# Mutating a nanobody against a DUF4160 domain protein

The starting design was a 123-residue nanobody, modelled with all three CDR loops against a DUF4160 domain-containing protein from Pseudomonadota.

Target sequence: MPTIVKLGNIAIRMFANDHNPPHFHIVSGKQQMSVLLSDFSPLVGSMNRKSLAIALEWAAQNKGRLNDEWQRLNP

Starting nanobody: QVQLVESGGGLVQAGGSLRLSCAASGSISIVVGMGWYRQAPGKERELVAAIDFAGDTKYADSVKGRFTISRDNAKNTVYLQMNSLKPEDTAVYYCNFRGYDTDSDRAVFYDYWGKGTPVTVSS

In silico complex, binder last:
């Protein structure tokens, strides 16, 4: 599973050959959460508020990069 | 507890304009989306316009070019500028906020809805 970026203790990752709809994973310590790329709503897991805010703020600023990476990993 | 308060509705002649506002009365930890929906009598509620966390907008085909959604994140407020109004736009308009909130260490996703503001467009 490629790591897209590390934001201190937070990693944003994306799987190859994954199921639609497009999504990414936020990892912080023992917590892991996946969210939809389209609207940042949750799919699976849970995350503390602070880590989630950091990850989602980065994702909003890098939405194009995340969309491109999804297409590359999940053609 | 978060409450959404809509304002700006009312009666207007066809071809006129209205500006709807919707403000959140409490704190939402992370707002990932805001939107406007409408429901005419006997019809299902439908999306009118939405704006996501990145600022990207989406509109119903029936309102494109006439309605503009905007937001003020500092005030937790979403707006709908409605121009060139038609009788078919007559409905109750509801604002919607989507986001994460928490009473604990764990963030939980919520949809928040306003009570609605009626808009009547007369011919």
């Amino acid at each position: 599973m490629p790591t897209i970026v590390k934001l201190g203790n937070i990693a944003i990752r994306m799987f190859a050959n994954d199921h639609n709809p497009p999504h990414f994973h936020i990892v912080s310590g023992k917590q892991q959460m996946s969210v939809l790329l389209s609207d940042f709503s949750p799919l699976v897991g849970s995350m503390n508020r602070k880590s989630l805010a950091i990850a989602l703020e980065w994702a909003a600023q890098n939405k194009g990069r995340l969309n491109d990476e999804w297409q590359r990993l999940n053609p | 507890q978060v409450q959404l308060v809509e304002s700006g509705g009312g009666l207007v002649q066809a071809g006129g304009s209205l500006r709807l506002s919707c403000a959140a009365s409490g704190s939402i930890s992370i707002v990932v989306g805001m939107g406007w929906y409408r429901q005419a009598p006997g019809k299902e509620r439908e999306l009118v316009a939405a704006i996501d966390f990145a600022g990207d907008t989406k509109y119903a085909d029936s309102v494109k070019g006439r309605f503009t959604i905007s937001r003020d994140n500092a005030k937790n407020t979403v707006y709908l500028q409605m121009n060139s109004l038609k009788p078919e736009d007559t409905a109750v308009y509801y604002c919607n906020f989507r986001g994460y909130d928490t009473d604990s260490d764990r963030a939980v996703f919520y949809d928040y809805w306003g009570k609605g503001t009626p808009v009547t467009v007369s011919s």

Numbering runs sequentially along each chain, without an antibody scheme. All structures and effects here were computed, and none was confirmed by experiment.

The nanobody sat across a helical face of the target and an adjoining loop. From CDR1, Ile30 lay on target Leu52 and Ala53, and Val32 on Phe40. From CDR2, Phe53 covered Phe40, Leu56, Glu57 and Ala60, while Asp52 and Asp56 paired with target Lys63. From CDR3, Tyr100 nestled among Met33, Pro42, Leu52 and Leu56 and hydrogen-bonded to the Phe40 backbone.

Mutations always refer to the nanobody, and the residues they contact belong to the target. Each design was built on and compared with the best so far, called the template.

## 1. Positions 29 and 109

This design had glycine in place of Ser29, which rested on Arg49, and tyrosine in place of Phe109, which lay on Ser41 and Pro42. Its predicted classification was affinity-neutral, so the template stayed.

Tyr109 kept the same partners, probably because the ring was preserved. Gly29 lost steady contact, while the nanobody's Thr102 and Asp105 gained backbone hydrogen bonds to Arg49, perhaps in compensation.

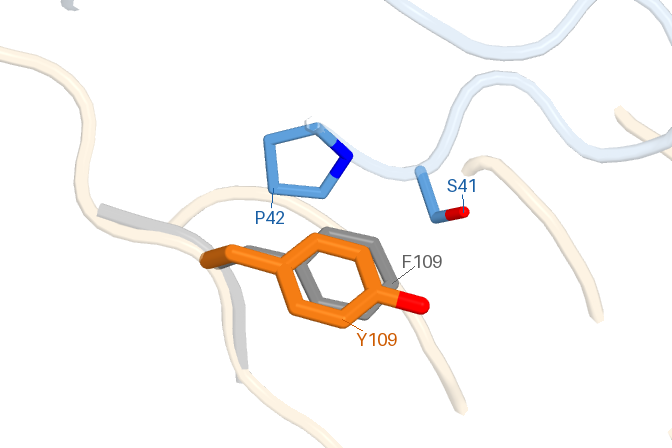
Tyrosine in place of Phe109 beside target Ser41 and Pro42, with the old side chain gray, the new one orange and target residues blue. Only one of the repeated predictions is pictured each time, with dashes for its possible hydrogen bonds; a bond that most other predictions lack is treated as absent in the text.

## 2. Positions 53 and 98

Threonine went in place of Phe53, which covered Phe40, Leu56, Glu57 and Ala60, and glutamine in place of Arg98, the salt-bridge partner of Asp39. Once these were introduced, the nanobody became a far weaker predicted binder.

It had no reliable pose. Losing nonpolar bulk and a charge pair together was a plausible cause.

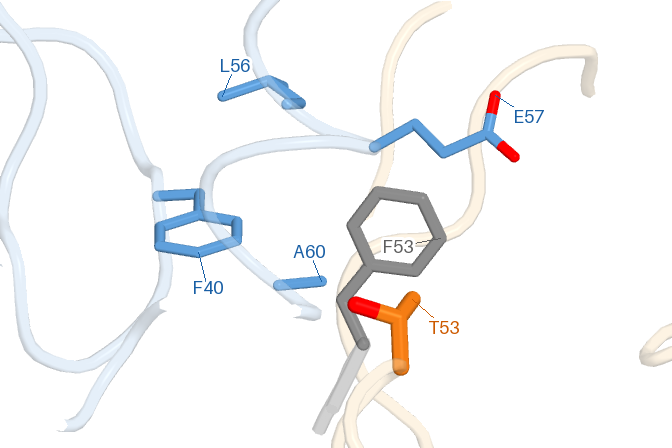
Threonine in place of Phe53, with target Phe40, Leu56, Glu57 and Ala60.

## 3. Positions 30 and 105

Here valine stood in place of Ile30, which touched Leu52 and Ala53, and glutamate in place of Asp105, which grazed Met47, Asn48 and Arg49. Given these mutations, the design was expected to fall far short of the template.

Its placement became uncertain. Valine may have been too short to reach the helix, though the glutamate could also have contributed.

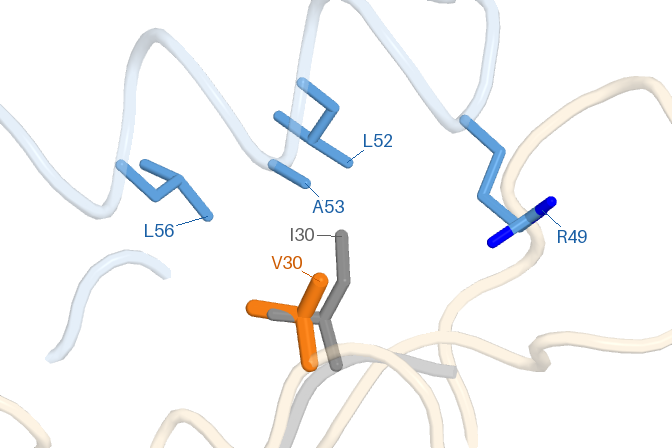
Valine in place of Ile30, with target Arg49, Leu52, Ala53 and Leu56.

## 4. Positions 102 and 107

The mutations were aspartate in place of Thr102, which leaned on Arg49, and valine in place of Ala107, whose backbone hydrogen-bonded to that of Met47. If I had to sum up the prediction in a word, it would be better. This became the template.

Asp102 formed a salt bridge with Arg49, and Val107 traded the backbone bond for packing against that same arginine. Arginine offers both a charged tip and a hydrocarbon stem, so either mutation, or both, could have helped.

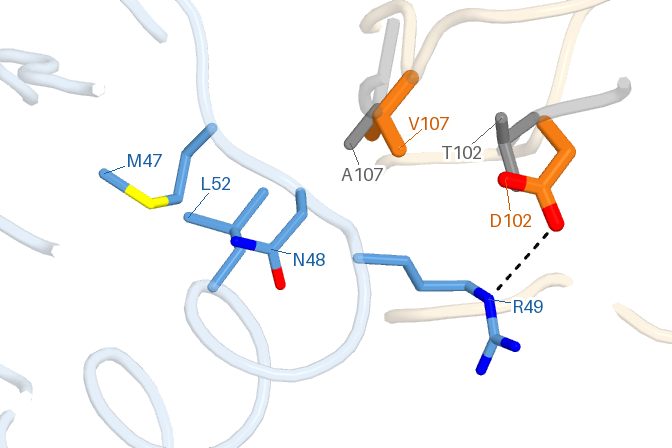
Valine in place of Ala107 and aspartate in place of Thr102, with target Met47, Asn48, Arg49 and Leu52.

## 5. Positions 29 and 53

Glycine in place of Ser29, Arg49's neighbor, came with serine in place of Phe53, now resting on Phe40, Leu56 and Ala60. The predicted effect on binding was strongly unfavorable.

No convincing complex emerged. Since Gly29 had been tolerated in design 1, I suspected the serine, which is too small and polar to cover that greasy patch.

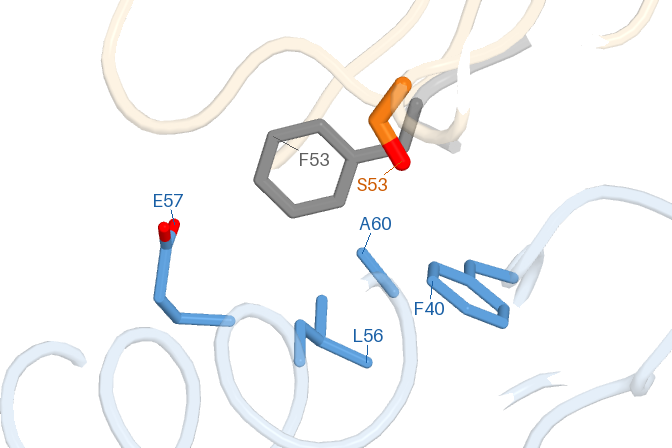
Serine in place of Phe53, laid onto the earlier pose, with target Phe40, Leu56, Glu57 and Ala60.

## 6. Positions 53 and 109

This design carried tyrosine in place of Phe53, over Phe40, Leu56 and Ala60, and isoleucine in place of Phe109, over Ser41 and Pro42. It was classed as sharply affinity-reducing in the prediction.

The pose was unresolved. The added hydroxyl may have fitted poorly on the nonpolar patch, or Pro42 may have needed a flat ring against it.

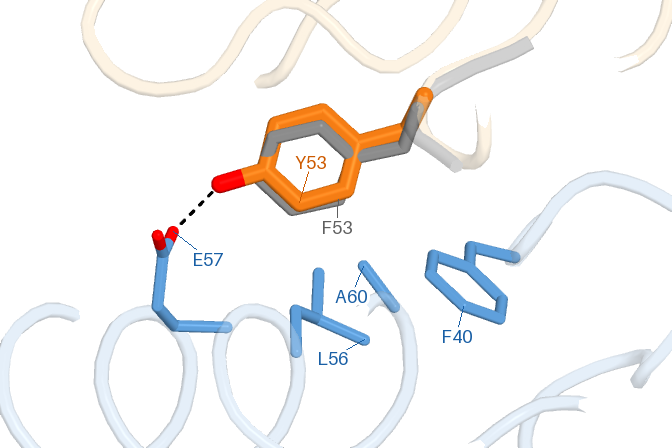
Tyrosine in place of Phe53, with target Phe40, Leu56, Glu57 and Ala60.

## 7. Positions 100 and 102

Serine went in place of Tyr100, which touched Met33, Pro42, Leu52, Leu56 and the Phe40 backbone, and tyrosine in place of Asp102, which paired with Arg49. With both introduced, the modelled binding became much weaker.

There was no dependable pose. Serine probably left the tyrosine's pocket empty, and position 102 lost its charge at the same time.

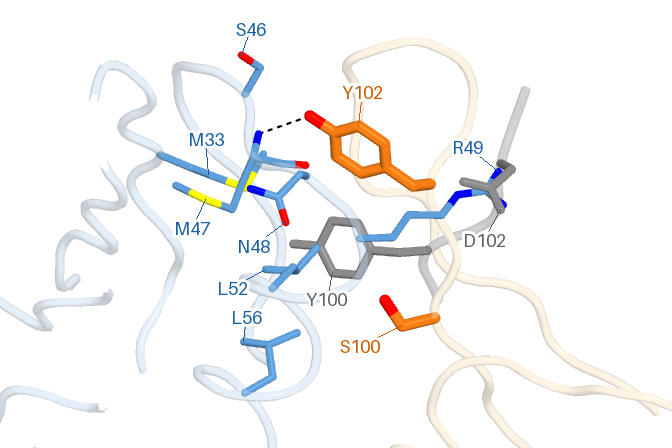
Serine in place of Tyr100 and tyrosine in place of Asp102, with target residues including Met33, Arg49, Leu52 and Leu56.

## 8. Positions 100 and 102

Next came arginine in place of the pocket-filling Tyr100 and methionine in place of Asp102, the partner of Arg49. The design was expected to trail the template by a wide margin.

It could not be placed with confidence. Arginine would bring a charge into nonpolar surroundings, and methionine could not sustain the salt bridge.

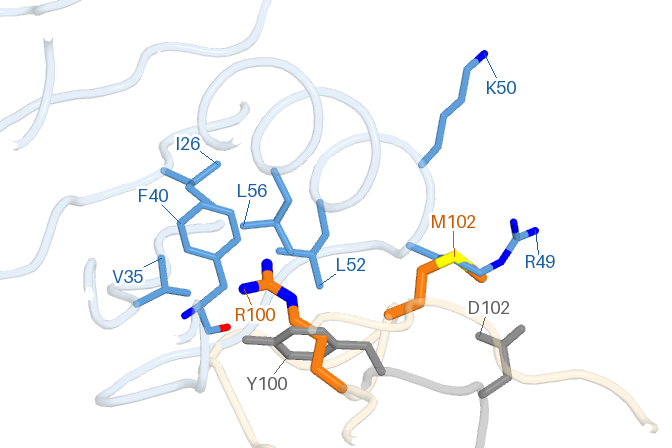
Arginine in place of Tyr100 and methionine in place of Asp102, laid onto the earlier pose, with target residues including Phe40, Arg49, Leu52 and Leu56.

## 9. Positions 29 and 52

Alanine stood in place of Ser29, against Arg49, and glutamate in place of Asp52, which paired with Lys63. In a word, the prediction was neutral, and the template was kept.

Ala29 still touched Arg49, while Glu52 left Lys63 and only brushed Ser38 and Asp39. That salt bridge seemed dispensable, perhaps because the nanobody's Asp56 was also available to the lysine.

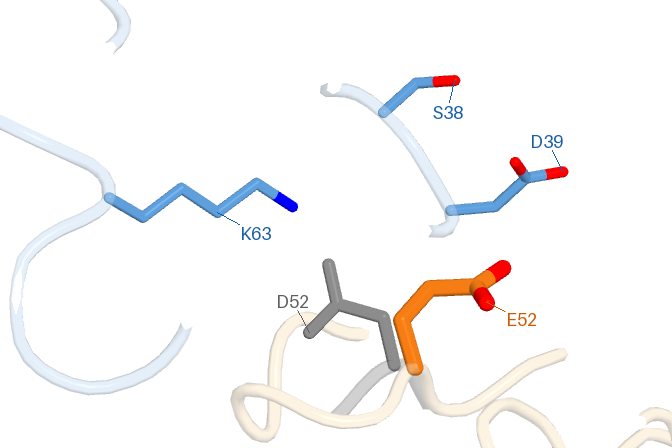
Glutamate in place of Asp52, with target Ser38, Asp39 and Lys63.

## 10. Positions 98 and 100

The mutations were lysine in place of Arg98, which paired with Asp39, and isoleucine in place of Tyr100, which filled the pocket beside Leu52 and Leu56. The computed effect on binding was heavily unfavorable.

No trustworthy pose remained. Lysine kept the charge, so isoleucine was the likelier cause: it is hydrophobic but lacks both the ring and the hydroxyl.

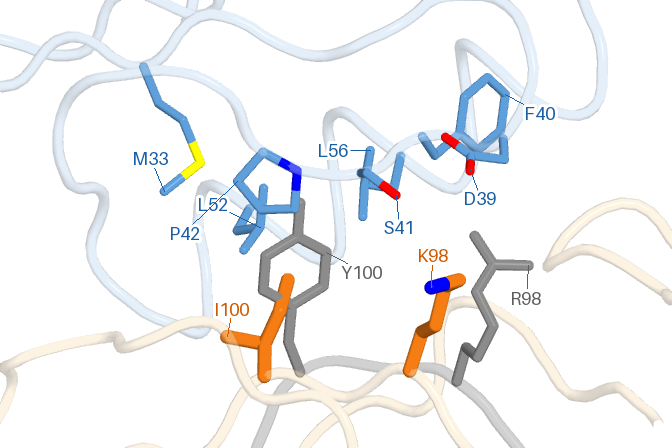
Isoleucine in place of Tyr100 and lysine in place of Arg98, with target residues including Met33, Asp39, Phe40, Pro42 and Leu56.

## 11. Positions 52 and 53

Asparagine went in place of Asp52, the partner of Lys63, and isoleucine in place of Phe53, on Phe40, Leu56 and Ala60. The predicted classification was affinity-neutral, leaving the template unchanged.

Asn52 only skimmed Ser38 and Lys63. Ile53 lost Leu56 but held Phe40 and Ala60, suggesting that a sizeable nonpolar side chain could serve here without being aromatic.

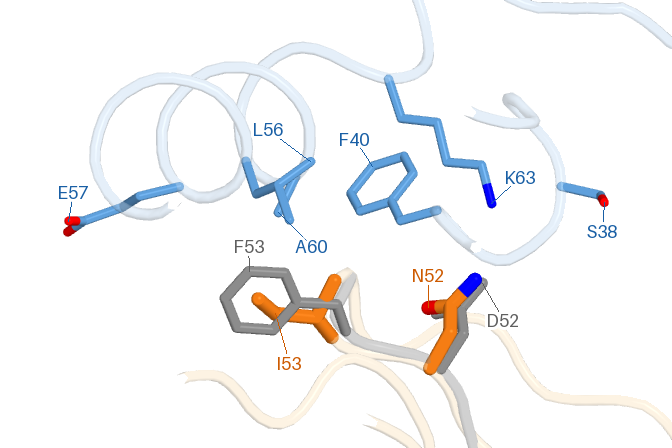
Isoleucine in place of Phe53 and asparagine in place of Asp52, with target residues including Phe40, Leu56, Ala60 and Lys63.

## 12. Positions 52 and 56

This design had glutamine in place of Asp52 and lysine in place of Asp56, both formerly paired with Lys63. Once these were introduced, the nanobody became a weaker predicted binder.

Gln52 hydrogen-bonded to the Ser38 backbone, and Lys56 found no lasting partner. Losing the bridge from position 52 had been tolerated before, so the cost probably came from removing the remaining acid or putting a positive charge near Lys63.

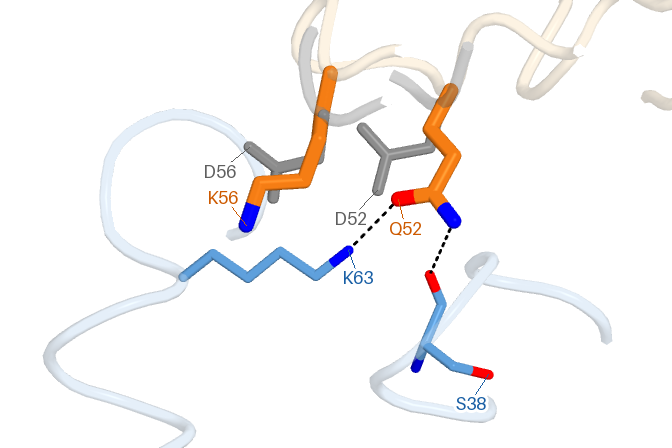
Glutamine in place of Asp52 and lysine in place of Asp56, with target Ser38 and Lys63.

## 13. Positions 53 and 109

Methionine stood in place of Phe53, on Phe40, Leu56 and Ala60, and tyrosine in place of Phe109, on Ser41 and Pro42. Given these, the design was expected to surpass the template, and it replaced it.

Met53 kept the old contacts and also reached Glu57, Tyr109 kept its partners, and the nanobody's Arg98 lost its bridge to Asp39. Flexible methionine may have followed the helix surface more closely, though it was not tested alone.

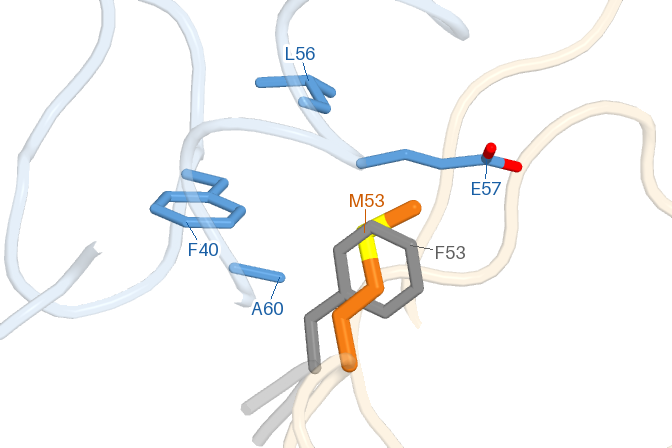
Methionine in place of Phe53, with target Phe40, Leu56, Glu57 and Ala60.

## 14. Positions 32 and 109

Phenylalanine went in place of Val32, which touched Phe40, and histidine in place of Tyr109, which lay on Ser41 and Pro42. My short summary of the prediction would be much worse.

Phe32 reached Phe40 and Ser41, while His109 kept only Pro42. The bulky phenylalanine may have crowded the target loop, and the smaller, more polar histidine covered less of it.

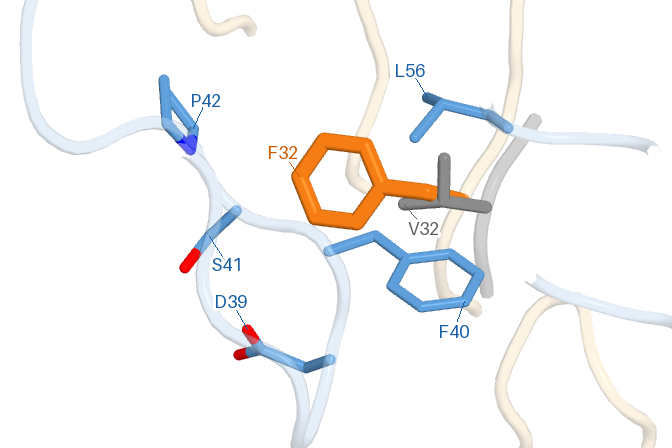
Phenylalanine in place of Val32, with target Asp39, Phe40, Ser41, Pro42 and Leu56.

## 15. Positions 98 and 102

Here asparagine stood in place of Arg98, by now only grazing Asp39, and glutamine in place of Asp102, which paired with Arg49. The predicted effect on binding was unfavorable.

Asn98 had no steady partner, and Gln102 hardly reached Arg49. With Arg98 already loosely engaged, the lost bridge to Arg49 was the likelier explanation.

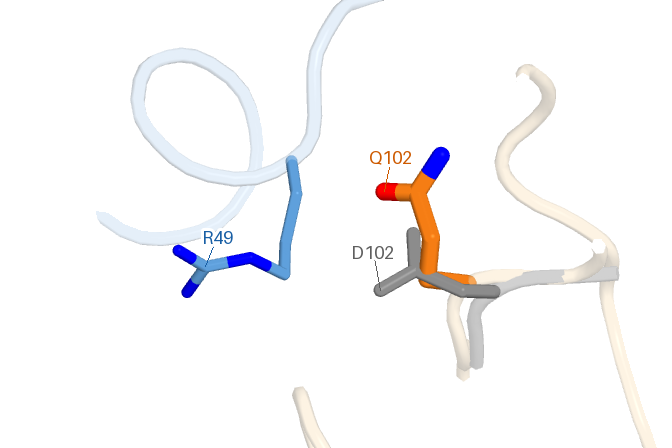
Glutamine in place of Asp102, with target Arg49.

## 16. Positions 32 and 102

Phenylalanine in place of Val32, against Phe40, came with glutamate in place of Asp102, the partner of Arg49. The prediction classed this as strongly affinity-reducing.

Phe32 spread over Asp39, Phe40 and Ser41, and the nanobody's Arg98 regained its bridge. Glu102 touched Arg49 without forming a salt bridge, so charge alone seemed insufficient. Both Phe32 designs fared badly despite broader contact there, which pointed to crowding without proving it.

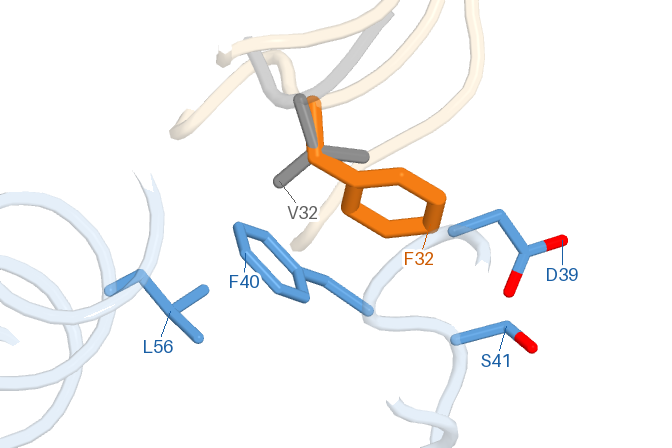
Phenylalanine in place of Val32, with target Asp39, Phe40, Ser41 and Leu56.

## 17. Positions 98 and 109

Lysine went in place of Arg98, lightly touching Asp39, and phenylalanine in place of Tyr109, on Ser41 and Pro42. With these introduced, predicted binding was neither tighter nor weaker, and the template stayed.

Lys98 made no steady contact, and Phe109 packed as tyrosine had. The hydroxyl seemed to matter little, making Met53 the likelier source of the gain in design 13.

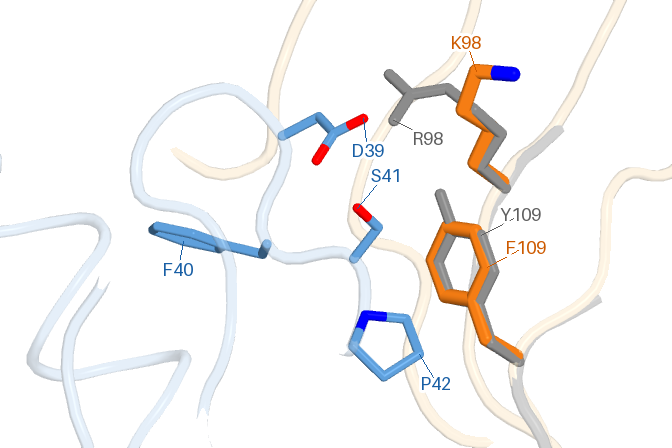
Phenylalanine in place of Tyr109 and lysine in place of Arg98, with target Asp39, Phe40, Ser41 and Pro42.

## 18. Positions 29 and 100

This design carried aspartate in place of Ser29, against Arg49, and arginine in place of Tyr100, in the pocket lined by Met33, Pro42, Leu52 and Leu56. It was expected to fall far below the template.

The pose was again uncertain. That had happened with every replacement of Tyr100, whatever accompanied it, so the missing tyrosine was the main suspect.

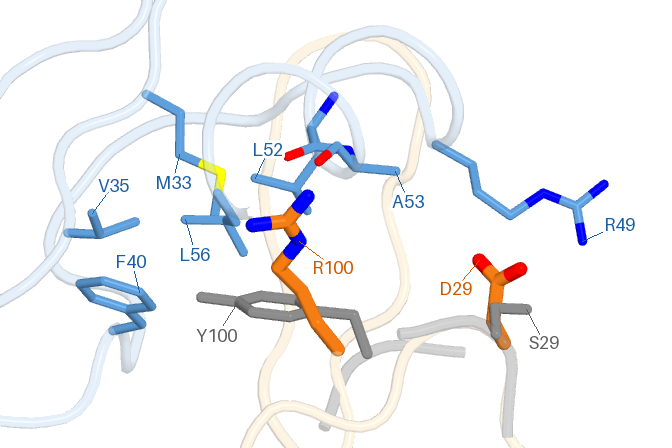
Arginine in place of Tyr100 and aspartate in place of Ser29, laid onto the earlier pose, with target residues including Met33, Phe40, Arg49 and Leu56.

## 19. Positions 29 and 101

Glycine stood in place of Ser29, which rested on Arg49, and asparagine in place of Asp101, which had no steady target contact. In a word, the prediction was better, and this became the template.

Both new residues merely brushed Arg49, while the nanobody's Arg98 recovered its bridge to Asp39. The mutated residues' own contacts did not explain the gain, which may have come from a shift in the loops.

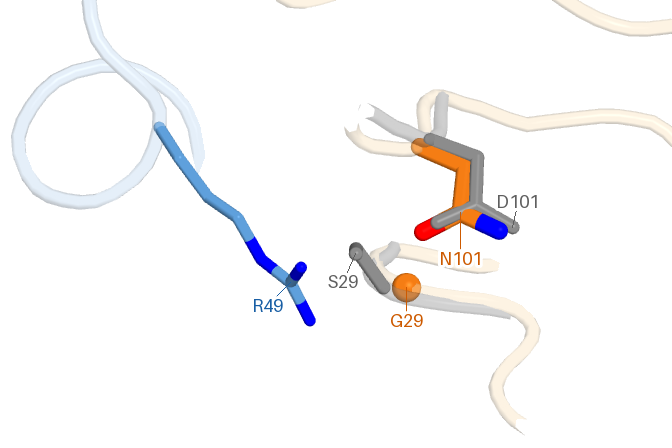
Glycine in place of Ser29 and asparagine in place of Asp101, with target Arg49.

## The best design and what the target wants

Design 19 was the best overall, with a confidently modelled interface and a far better predicted result than the start. It carried the mutations of designs 4, 13 and 19: Gly29, Met53, Asn101, Asp102, Val107 and Tyr109.

Final sequence: QVQLVESGGGLVQAGGSLRLSCAASGSIGIVVGMGWYRQAPGKERELVAAIDMAGDTKYADSVKGRFTISRDNAKNTVYLQMNSLKPEDTAVYYCNFRGYNDDSDRVVYYDYWGKGTPVTVSS

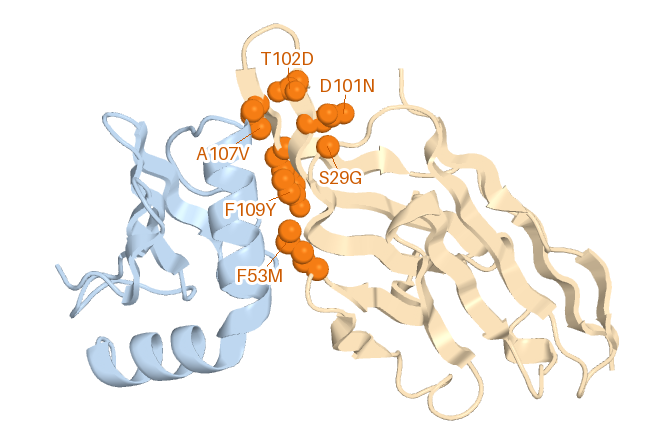
The whole final complex, with the target pale blue, the nanobody pale orange and side chains that differ from the start as orange spheres.

Although mutations always came in pairs, the predictions favored a consistent nonpolar core. Tyrosine at nanobody position 100 filled the pocket of target Met33, Pro42, Leu52 and Leu56 and bonded to the Phe40 backbone. Position 53 wanted a sizeable hydrophobic side chain over Phe40, Leu56 and Ala60, with methionine apparently best. Isoleucine at 30, compact valine at 32 and phenylalanine or tyrosine at 109 completed the packing.

Around that core, the predictions favored aspartate at 102 and valine at 107 against target Arg49, and an acid facing Lys63. Positions 52 and 98 were more forgiving, and 29 accepted small residues. They argued against replacing Tyr100, putting small polar residues at 53, adding bulk at 32, giving up the salt bridge to Arg49, or swapping the acids near Lys63 for neutral and positive side chains.